The starting design is an antibody Fv that sits against strands and loops of a galectin from the electric eel, Electrophorus electricus. All structures and outcomes here are computed predictions, and none has been measured.

Target: KCLFSLQNKSYTEPIPGGLKLGQALFFQGVVPSDCERFVIDLKTGTKDDGNIAFHFSACMSHVCCDTFRNRAWEKQYNTAWSPFAKGAAFDMFMVIKQEGYEVIVNGQMFCMFNHRMPLESWFVDQQLTLLSIKWTMLI

Starting design: VH: EVQLVQSGAEVKKPGSSVKVSCKASGYTFTDSVMHWVRQAPGQGLEWIGEIAVDYDEAKYNQKFKDRATLTVDKSTSTAYMELSSLRSEDTAVYYCARGLLYIGELAFDVWGQGTLVTVSS VL: DIQMTQSPSSVSASVGDRVTITCKASQSIDDYLAWYQQKPGKSPKLLIYKAGNLQSGVPSRFSDSGSGTDFTLTISSLQPEDFATYFCQQVFSLPFTFGGGTKVEIK

Structure prediction before any mutation:
Amino acid sequence: KCLFSLQNKSYTEPIPGGLKLGQALFFQGVVPSDCERFVIDLKTGTKDDGNIAFHFSACMSHVCCDTFRNRAWEKQYNTAWSPFAKGAAFDMFMVIKQEGYEVIVNGQMFCMFNHRMPLESWFVDQQLTLLSIKWTMLI
Amino acid sequence: EVQLVQSGAEVKKPGSSVKVSCKASGYTFTDSVMHWVRQAPGQGLEWIGEIAVDYDEAKYNQKFKDRATLTVDKSTSTAYMELSSLRSEDTAVYYCARGLLYIGELAFDVWGQGTLVTVSS
Amino acid sequence: DIQMTQSPSSVSASVGDRVTITCKASQSIDDYLAWYQQKPGKSPKLLIYKAGNLQSGVPSRFSDSGSGTDFTLTISSLQPEDFATYFCQQVFSLPFTFGGGTKVEIK
Repeated sequence: KCLFSLQNKSYTEPIPGGLKLGQALFFQGVVPSDCERFVIDLKTGTKDDGNIAFHFSACMSHVCCDTFRNRAWEKQYNTAWSPFAKGAAFDMFMVIKQEGYEVIVNGQMFCMFNHRMPLESWFVDQQLTLLSIKWTMLI
Repeated sequence: EVQLVQSGAEVKKPGSSVKVSCKASGYTFTDSVMHWVRQAPGQGLEWIGEIAVDYDEAKYNQKFKDRATLTVDKSTSTAYMELSSLRSEDTAVYYCARGLLYIGELAFDVWGQGTLVTVSS
Repeated sequence: DIQMTQSPSSVSASVGDRVTITCKASQSIDDYLAWYQQKPGKSPKLLIYKAGNLQSGVPSRFSDSGSGTDFTLTISSLQPEDFATYFCQQVFSLPFTFGGGTKVEIK
């Protein structure tokens, strides 16, 4: 339905009120047929000096998650599996839980990235054009 | 330790199928991605596919997609690779190899001992 | 598919020699490269993962360098147990692909 091309172009959307415990970000899109990698960042700002609380870097073979602060990447958390495939549609939730970010792809729990930073993310940067971003309160 | 023990050698006729087993022990089976790799005599290594045990989902080298089937049996900690419509060029040693799902090093840190499959008339 | 071109195909060396093996990827694989050792009749054994990371139990005489497309495995002082065939593997993009191998032989 929605076709997105991964180019050097990034798309930034504000997170109204900042990320809060119990909220979820919903991403919906199609991985381009020539896509090797796409990135979603939850950031404190739009410039290079902004911290990235949750860097979600997805390849078709693996997913890498990390935090960028103090001008450095921290310790990578990687999965040796990717739920994403070239040309395929996906639905993804990033649910903000007390422990961290719970990532659910196509209805199935994929990974948990533990919090390293306070919930101060005000922006979502992404290389895929979102179909929708929805906010949901979890109890 | 961590061990992957494969089923024994097989001799098959062209057109038939083979199913190789790979029993894992010494670690939590669902924490792994099981890979299948083959090596024809005197040749290099060729990746067939992988199956993420926790997801019970496989991805294949396109070369084998129509003939290879990867499955797992979580109750016995065993992975299986089935290759159908066998040809003489499928004669090779078939290996299972483990990667850890959540550490994400994408390296095959433990390998089975290999299963020789010989396809001849 | 990402083609991995490994050279040389063989090298004759003596115990104590420094041995260098090259692996080229047909496109960037960042640092998603692994090196394996395989002795005759045996399964491959992981030496180095995600370029630059030495697997536990592997002697420090094994090292690698490179990123992107050009990678090198070095054995700083060859030992008798190092005579084997060595393979590189990219783990960046499906299908995962291996180099053709380098056989290290006794001179």

Numbering is sequential along each chain. In heavy-chain CDR-H2, E50, A52, Y55, E57 and K59 surround target W81, while L101 and G104 of CDR-H3 form backbone hydrogen bonds with target A80 and N78. Light-chain Y32 meets target H62, and CDR-L3 gathers around target S61.

The first variant pairs heavy-chain Y55->H with light-chain F92->I, and predicted affinity is lower. The tyrosine lies against target W81, P83, Q108 and F110, and the phenylalanine's backbone bonds to target S61. A smaller, more polar histidine may cover that largely hydrophobic patch poorly, but the variant has no reliable pose to check.

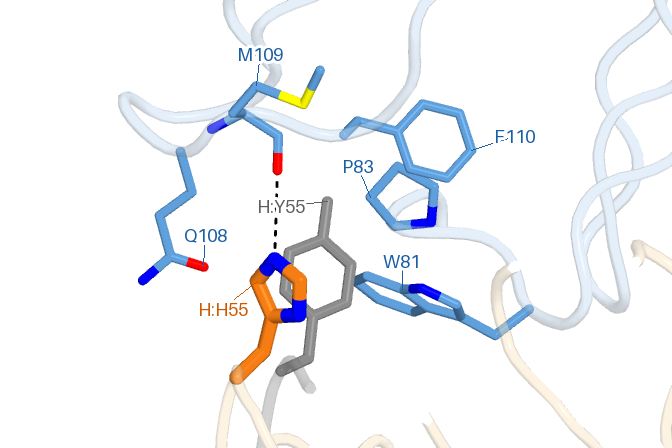
Heavy-chain Y55->H near target W81, Q108 and F110, with the old side chain gray, the new one orange and target residues blue. In every panel, a dashed line is a polar contact in that particular model; the discussion ignores those that don't recur across predictions.

Heavy-chain E57->I with G104->I lowers predicted affinity. Originally these positions touch target W81 and bond to the N78 backbone, respectively. A branched side chain in place of glycine could disturb that backbone pairing, though the new placement is too uncertain to tell.

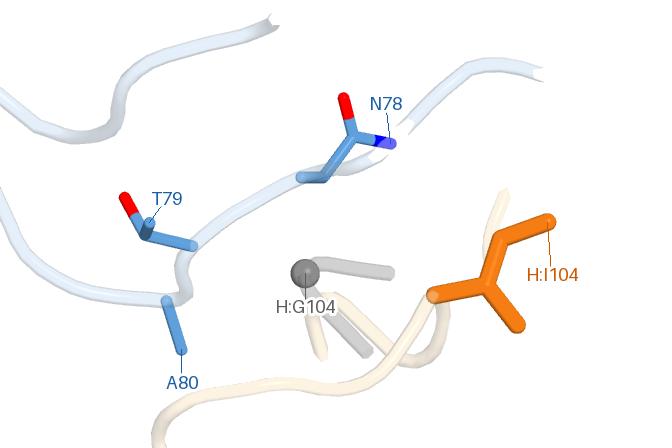
Heavy-chain G104->I beside target N78, T79 and A80.

With heavy-chain Y102->F and light-chain K50->S, predicted affinity is lower. The tyrosine rests on target T79, and the CDR-L2 lysine hydrogen-bonds to target Q76. Losing the hydroxyl or the lysine's reach might matter, but no dependable pose emerges. The start remains the working design.

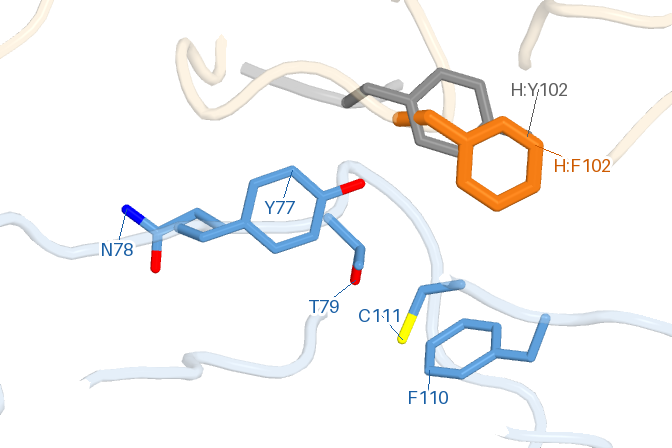
Heavy-chain Y102->F near target Y77, T79 and F110.

Heavy-chain E57->T plus I103->D gives much higher predicted affinity. Threonine keeps the contact with target W81. Where isoleucine only grazes target N78, aspartate forms a backbone-to-backbone hydrogen bond with it and lies against Y77. A small polar residue may help CDR-H3 settle along this strand, although either mutation could contribute. Both enter the working design.

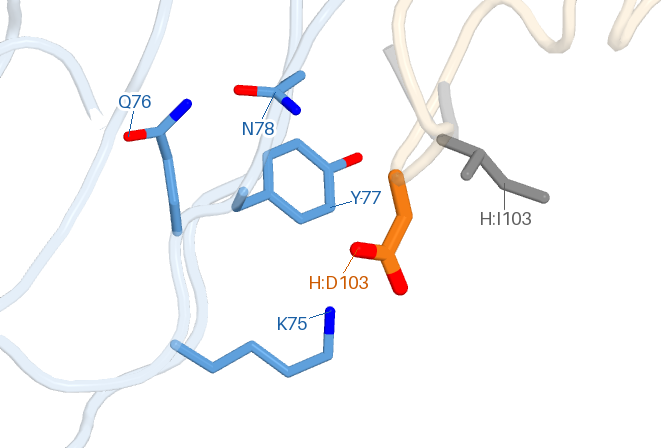
Heavy-chain I103->D alongside target K75, Y77 and N78.

Combining heavy-chain Y55->R and D103->N makes predicted affinity much lower. Arginine still touches target W81 but lacks the tyrosine's hydrogen bond to the F110 backbone. Asparagine keeps the aspartate's contacts with target Y77 and N78. The cost may come from losing the ring at 55, the negative charge at 103, or both.

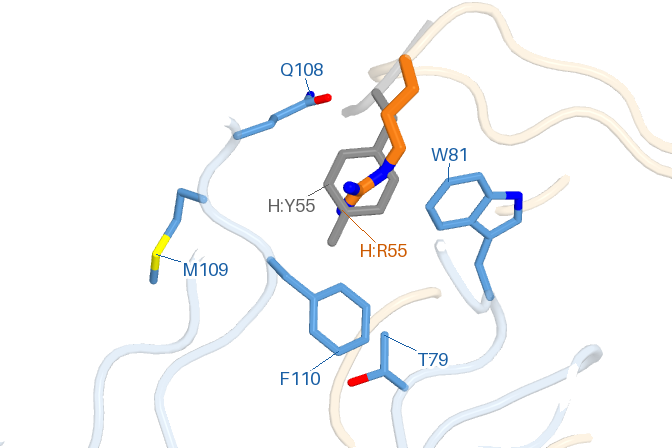
Heavy-chain Y55->R near target W81, Q108 and F110.

For heavy-chain Y102->H with light-chain L94->V, predicted affinity is far lower. The original residues lean on target T79 and S61, respectively. Both replacements are smaller and might loosen the fit, but the complex is too uncertain to show their contacts.

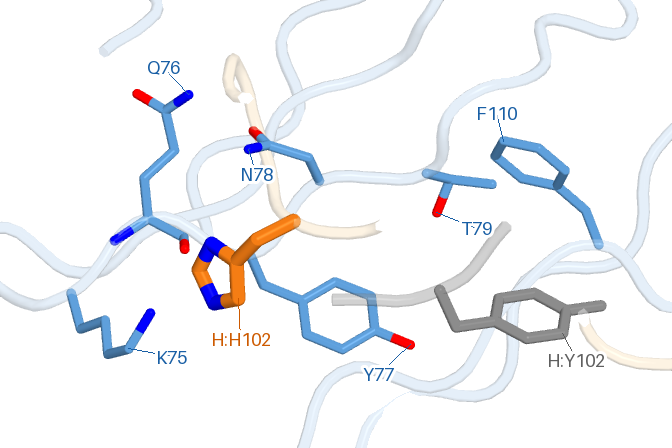
Heavy-chain Y102->H, laid onto the earlier design's pose, near target Y77, T79 and F110.

Heavy-chain D54->P together with G99->T yields higher predicted affinity. Position 54, in CDR-H2, has no lasting target contact either way. Threonine at the base of CDR-H3 reaches target A80, which glycine does not, and heavy-chain D103 gains a salt bridge to target K75. Added packing and a proline-stiffened loop are both plausible explanations. Both mutations are carried forward.

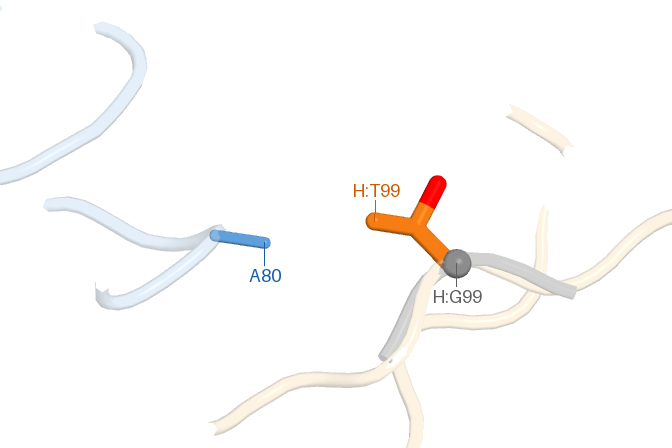
Heavy-chain G99->T next to target A80.

Light-chain D31->G and S93->M leave predicted affinity about the same. Position 31, in CDR-L1, makes no consistent contact in either form. Serine just brushes target S61, whereas methionine lies against E36, yet the new contact brings no evident gain. Neither mutation is kept.

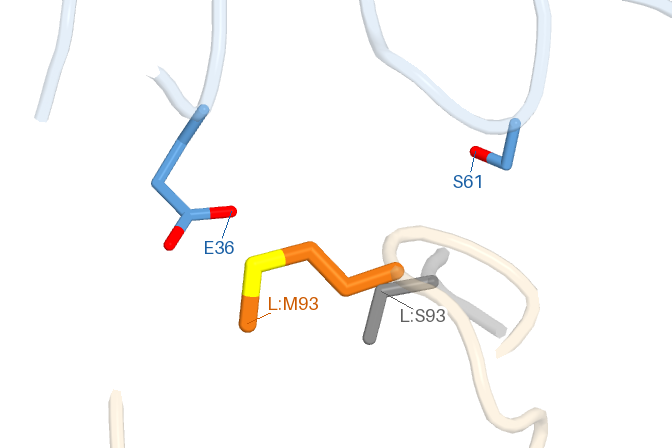
Light-chain S93->M near target E36 and S61.

With heavy-chain L100->V alone, predicted affinity is essentially unchanged. Both side chains only skim target A80. Heavy-chain L101 gains contact with A80 while heavy-chain E50 loses contact with target W81. This CDR-H3 side chain seems peripheral, and the working design keeps leucine.

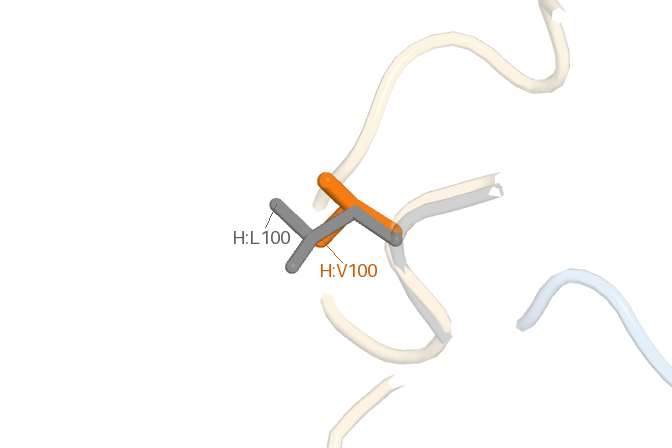
Heavy-chain L100->V, with no target residue close enough to draw.

Heavy-chain E50->L plus K59->W results in lower predicted affinity. Leucine still touches target W81. Tryptophan spreads over target W81, P83, Q108 and F110, but gives up the lysine's hydrogen bonds to the M60 and S82 backbone. The pose shifts, and heavy-chain Y55 loses its bond to target F110. Extra hydrophobic surface apparently does not make up for those polar anchors.

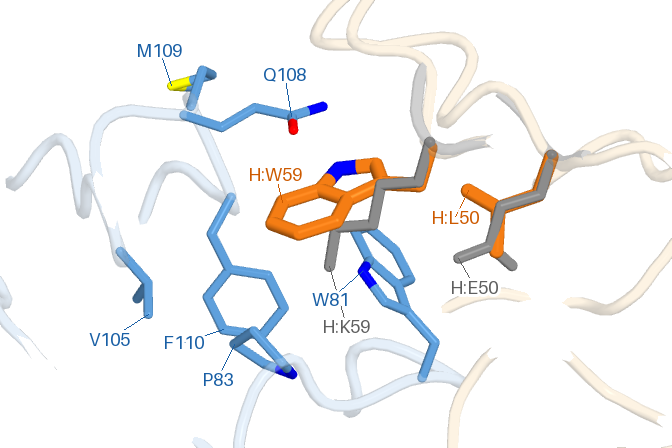
Heavy-chain K59->W and E50->L near target W81, P83 and F110, with the old binder laid onto the new pose.

Light-chain D30->G makes no appreciable difference to predicted affinity. This CDR-L1 aspartate forms a salt bridge with target R37 in the starting design, but hardly reaches it in the working design. Glycine makes no steady contact, so there is probably little to lose. The aspartate stays.

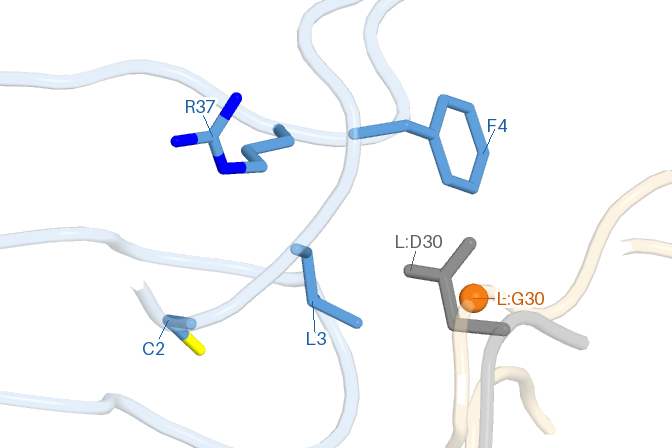
Light-chain D30->G near target F4 and R37.

After heavy-chain T57->G and light-chain F92->K, predicted affinity stays roughly level. Glycine trades packing against target W81 for a backbone hydrogen bond to it. Lysine preserves the bond to target S61, which uses the binder's backbone and so need not require a ring. The working design is unchanged.

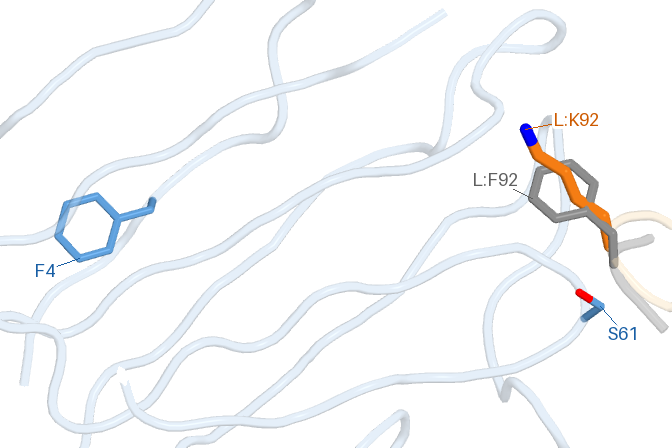
Light-chain F92->K near target F4 and S61.

Heavy-chain D103->L with light-chain S93->T has lower predicted affinity. Leucine loses the salt bridge to target K75, the packing against Y77 and the backbone bond with N78. Threonine gains a hydrogen bond to target E36, where serine only grazes S61. The lost aspartate contacts look the likelier cause, though the mutations are not tested separately.

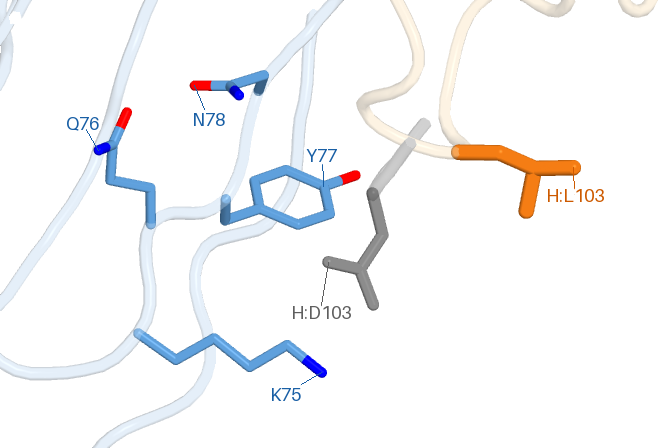
Heavy-chain D103->L beside target K75, Y77 and N78.

On its own, heavy-chain Y55->F gives higher predicted affinity. The ring stays against target W81 and Q108, and now lies on F110 instead of hydrogen-bonding to its backbone. Heavy-chain Y102 picks up a bond to that backbone and also contacts target Y77. Removing one hydroxyl plausibly makes room for another while preserving the aromatic packing. This mutation joins the working design.

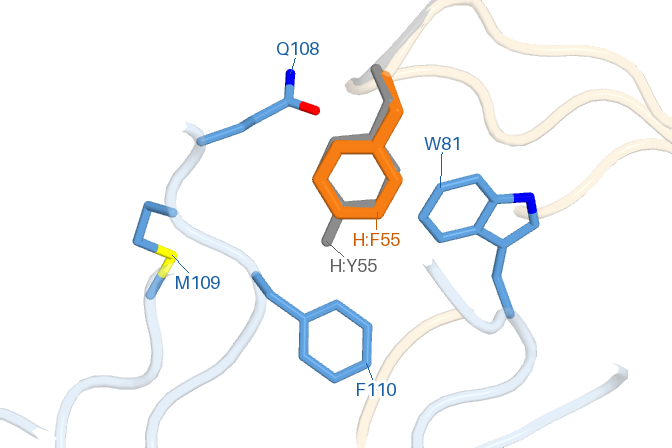
Heavy-chain Y55->F near target W81, Q108 and F110.

When heavy-chain F55->V accompanies L101->H, predicted affinity is much lower. Valine touches target W81 and Q108 but no longer F110. Histidine packs against and hydrogen-bonds to both W81 and F110, yet abandons leucine's contact with target T79 and backbone bond to A80. Heavy-chain Y102 also leaves T79. The smaller side chain at 55, the disturbed CDR-H3 pairing, or both may outweigh the new bonds.

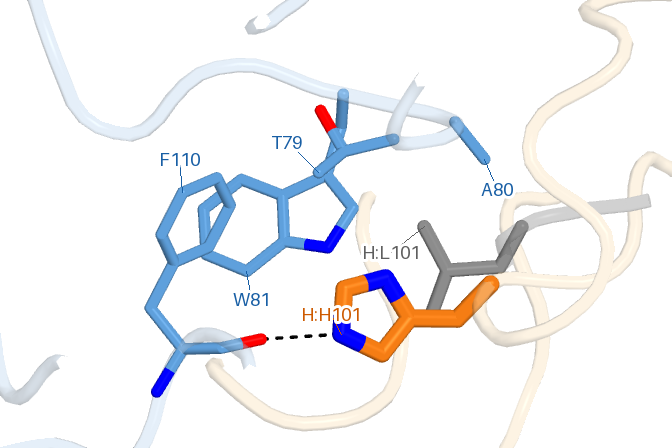
Heavy-chain L101->H among target T79, A80, W81 and F110.

Heavy-chain D103->R and light-chain D30->K bring predicted affinity lower. Arginine retains only a glancing contact with target N78, losing K75 and Y77. Lysine, at a position with no steady contact beforehand, puts a positive charge near target R37. Both reversals plausibly suit these basic neighbours poorly.

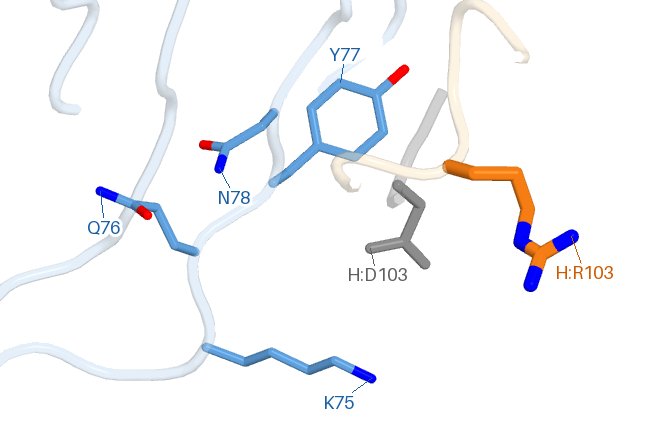
Heavy-chain D103->R beside target K75, Y77 and N78.

The best design overall carries heavy-chain D54->P, Y55->F, E57->T, G99->T and I103->D, with the light chain unchanged. Its predicted affinity is much higher than the start's, and its interface is modelled with confidence.

Final design: VH: EVQLVQSGAEVKKPGSSVKVSCKASGYTFTDSVMHWVRQAPGQGLEWIGEIAVPFDTAKYNQKFKDRATLTVDKSTSTAYMELSSLRSEDTAVYYCARTLLYDGELAFDVWGQGTLVTVSS VL: DIQMTQSPSSVSASVGDRVTITCKASQSIDDYLAWYQQKPGKSPKLLIYKAGNLQSGVPSRFSDSGSGTDFTLTISSLQPEDFATYFCQQVFSLPFTFGGGTKVEIK

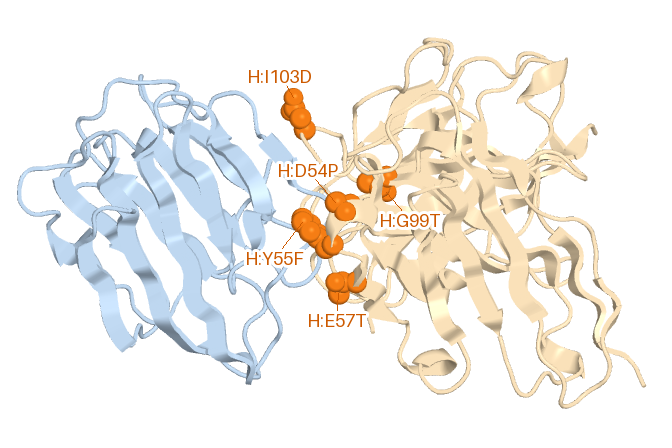
The whole final complex, with the target pale blue, the binder pale orange and side chains that differ from the start as orange spheres.

Against this target, the predictions favor a CDR-H3 that follows target Y77 to A80, held by backbone hydrogen bonds from heavy-chain L101, D103 and G104. They favor aspartate at heavy-chain 103, facing target K75, tyrosine at 102, and threonine at 99 against target A80, although all these preferences come from paired mutations. The clearest single preference is phenylalanine at heavy-chain 55, on the patch formed by target W81, Q108 and F110. Nearby, heavy-chain K59 supplies hydrogen bonds to the target backbone, and a small residue suits heavy-chain 57. Light-chain Y32, L94 and F96 provide aromatic and aliphatic packing at target S61 and H62, while light-chain 30, 31, 92 and 93 tolerate some substitutions.

The variants with lower predicted affinity suggest avoiding positive charge opposite target K75 or R37, small or basic residues at heavy-chain 55, bulk at heavy-chain 104, and new side-chain contacts that come at the expense of the CDR-H3 backbone pairing or the K59 anchors.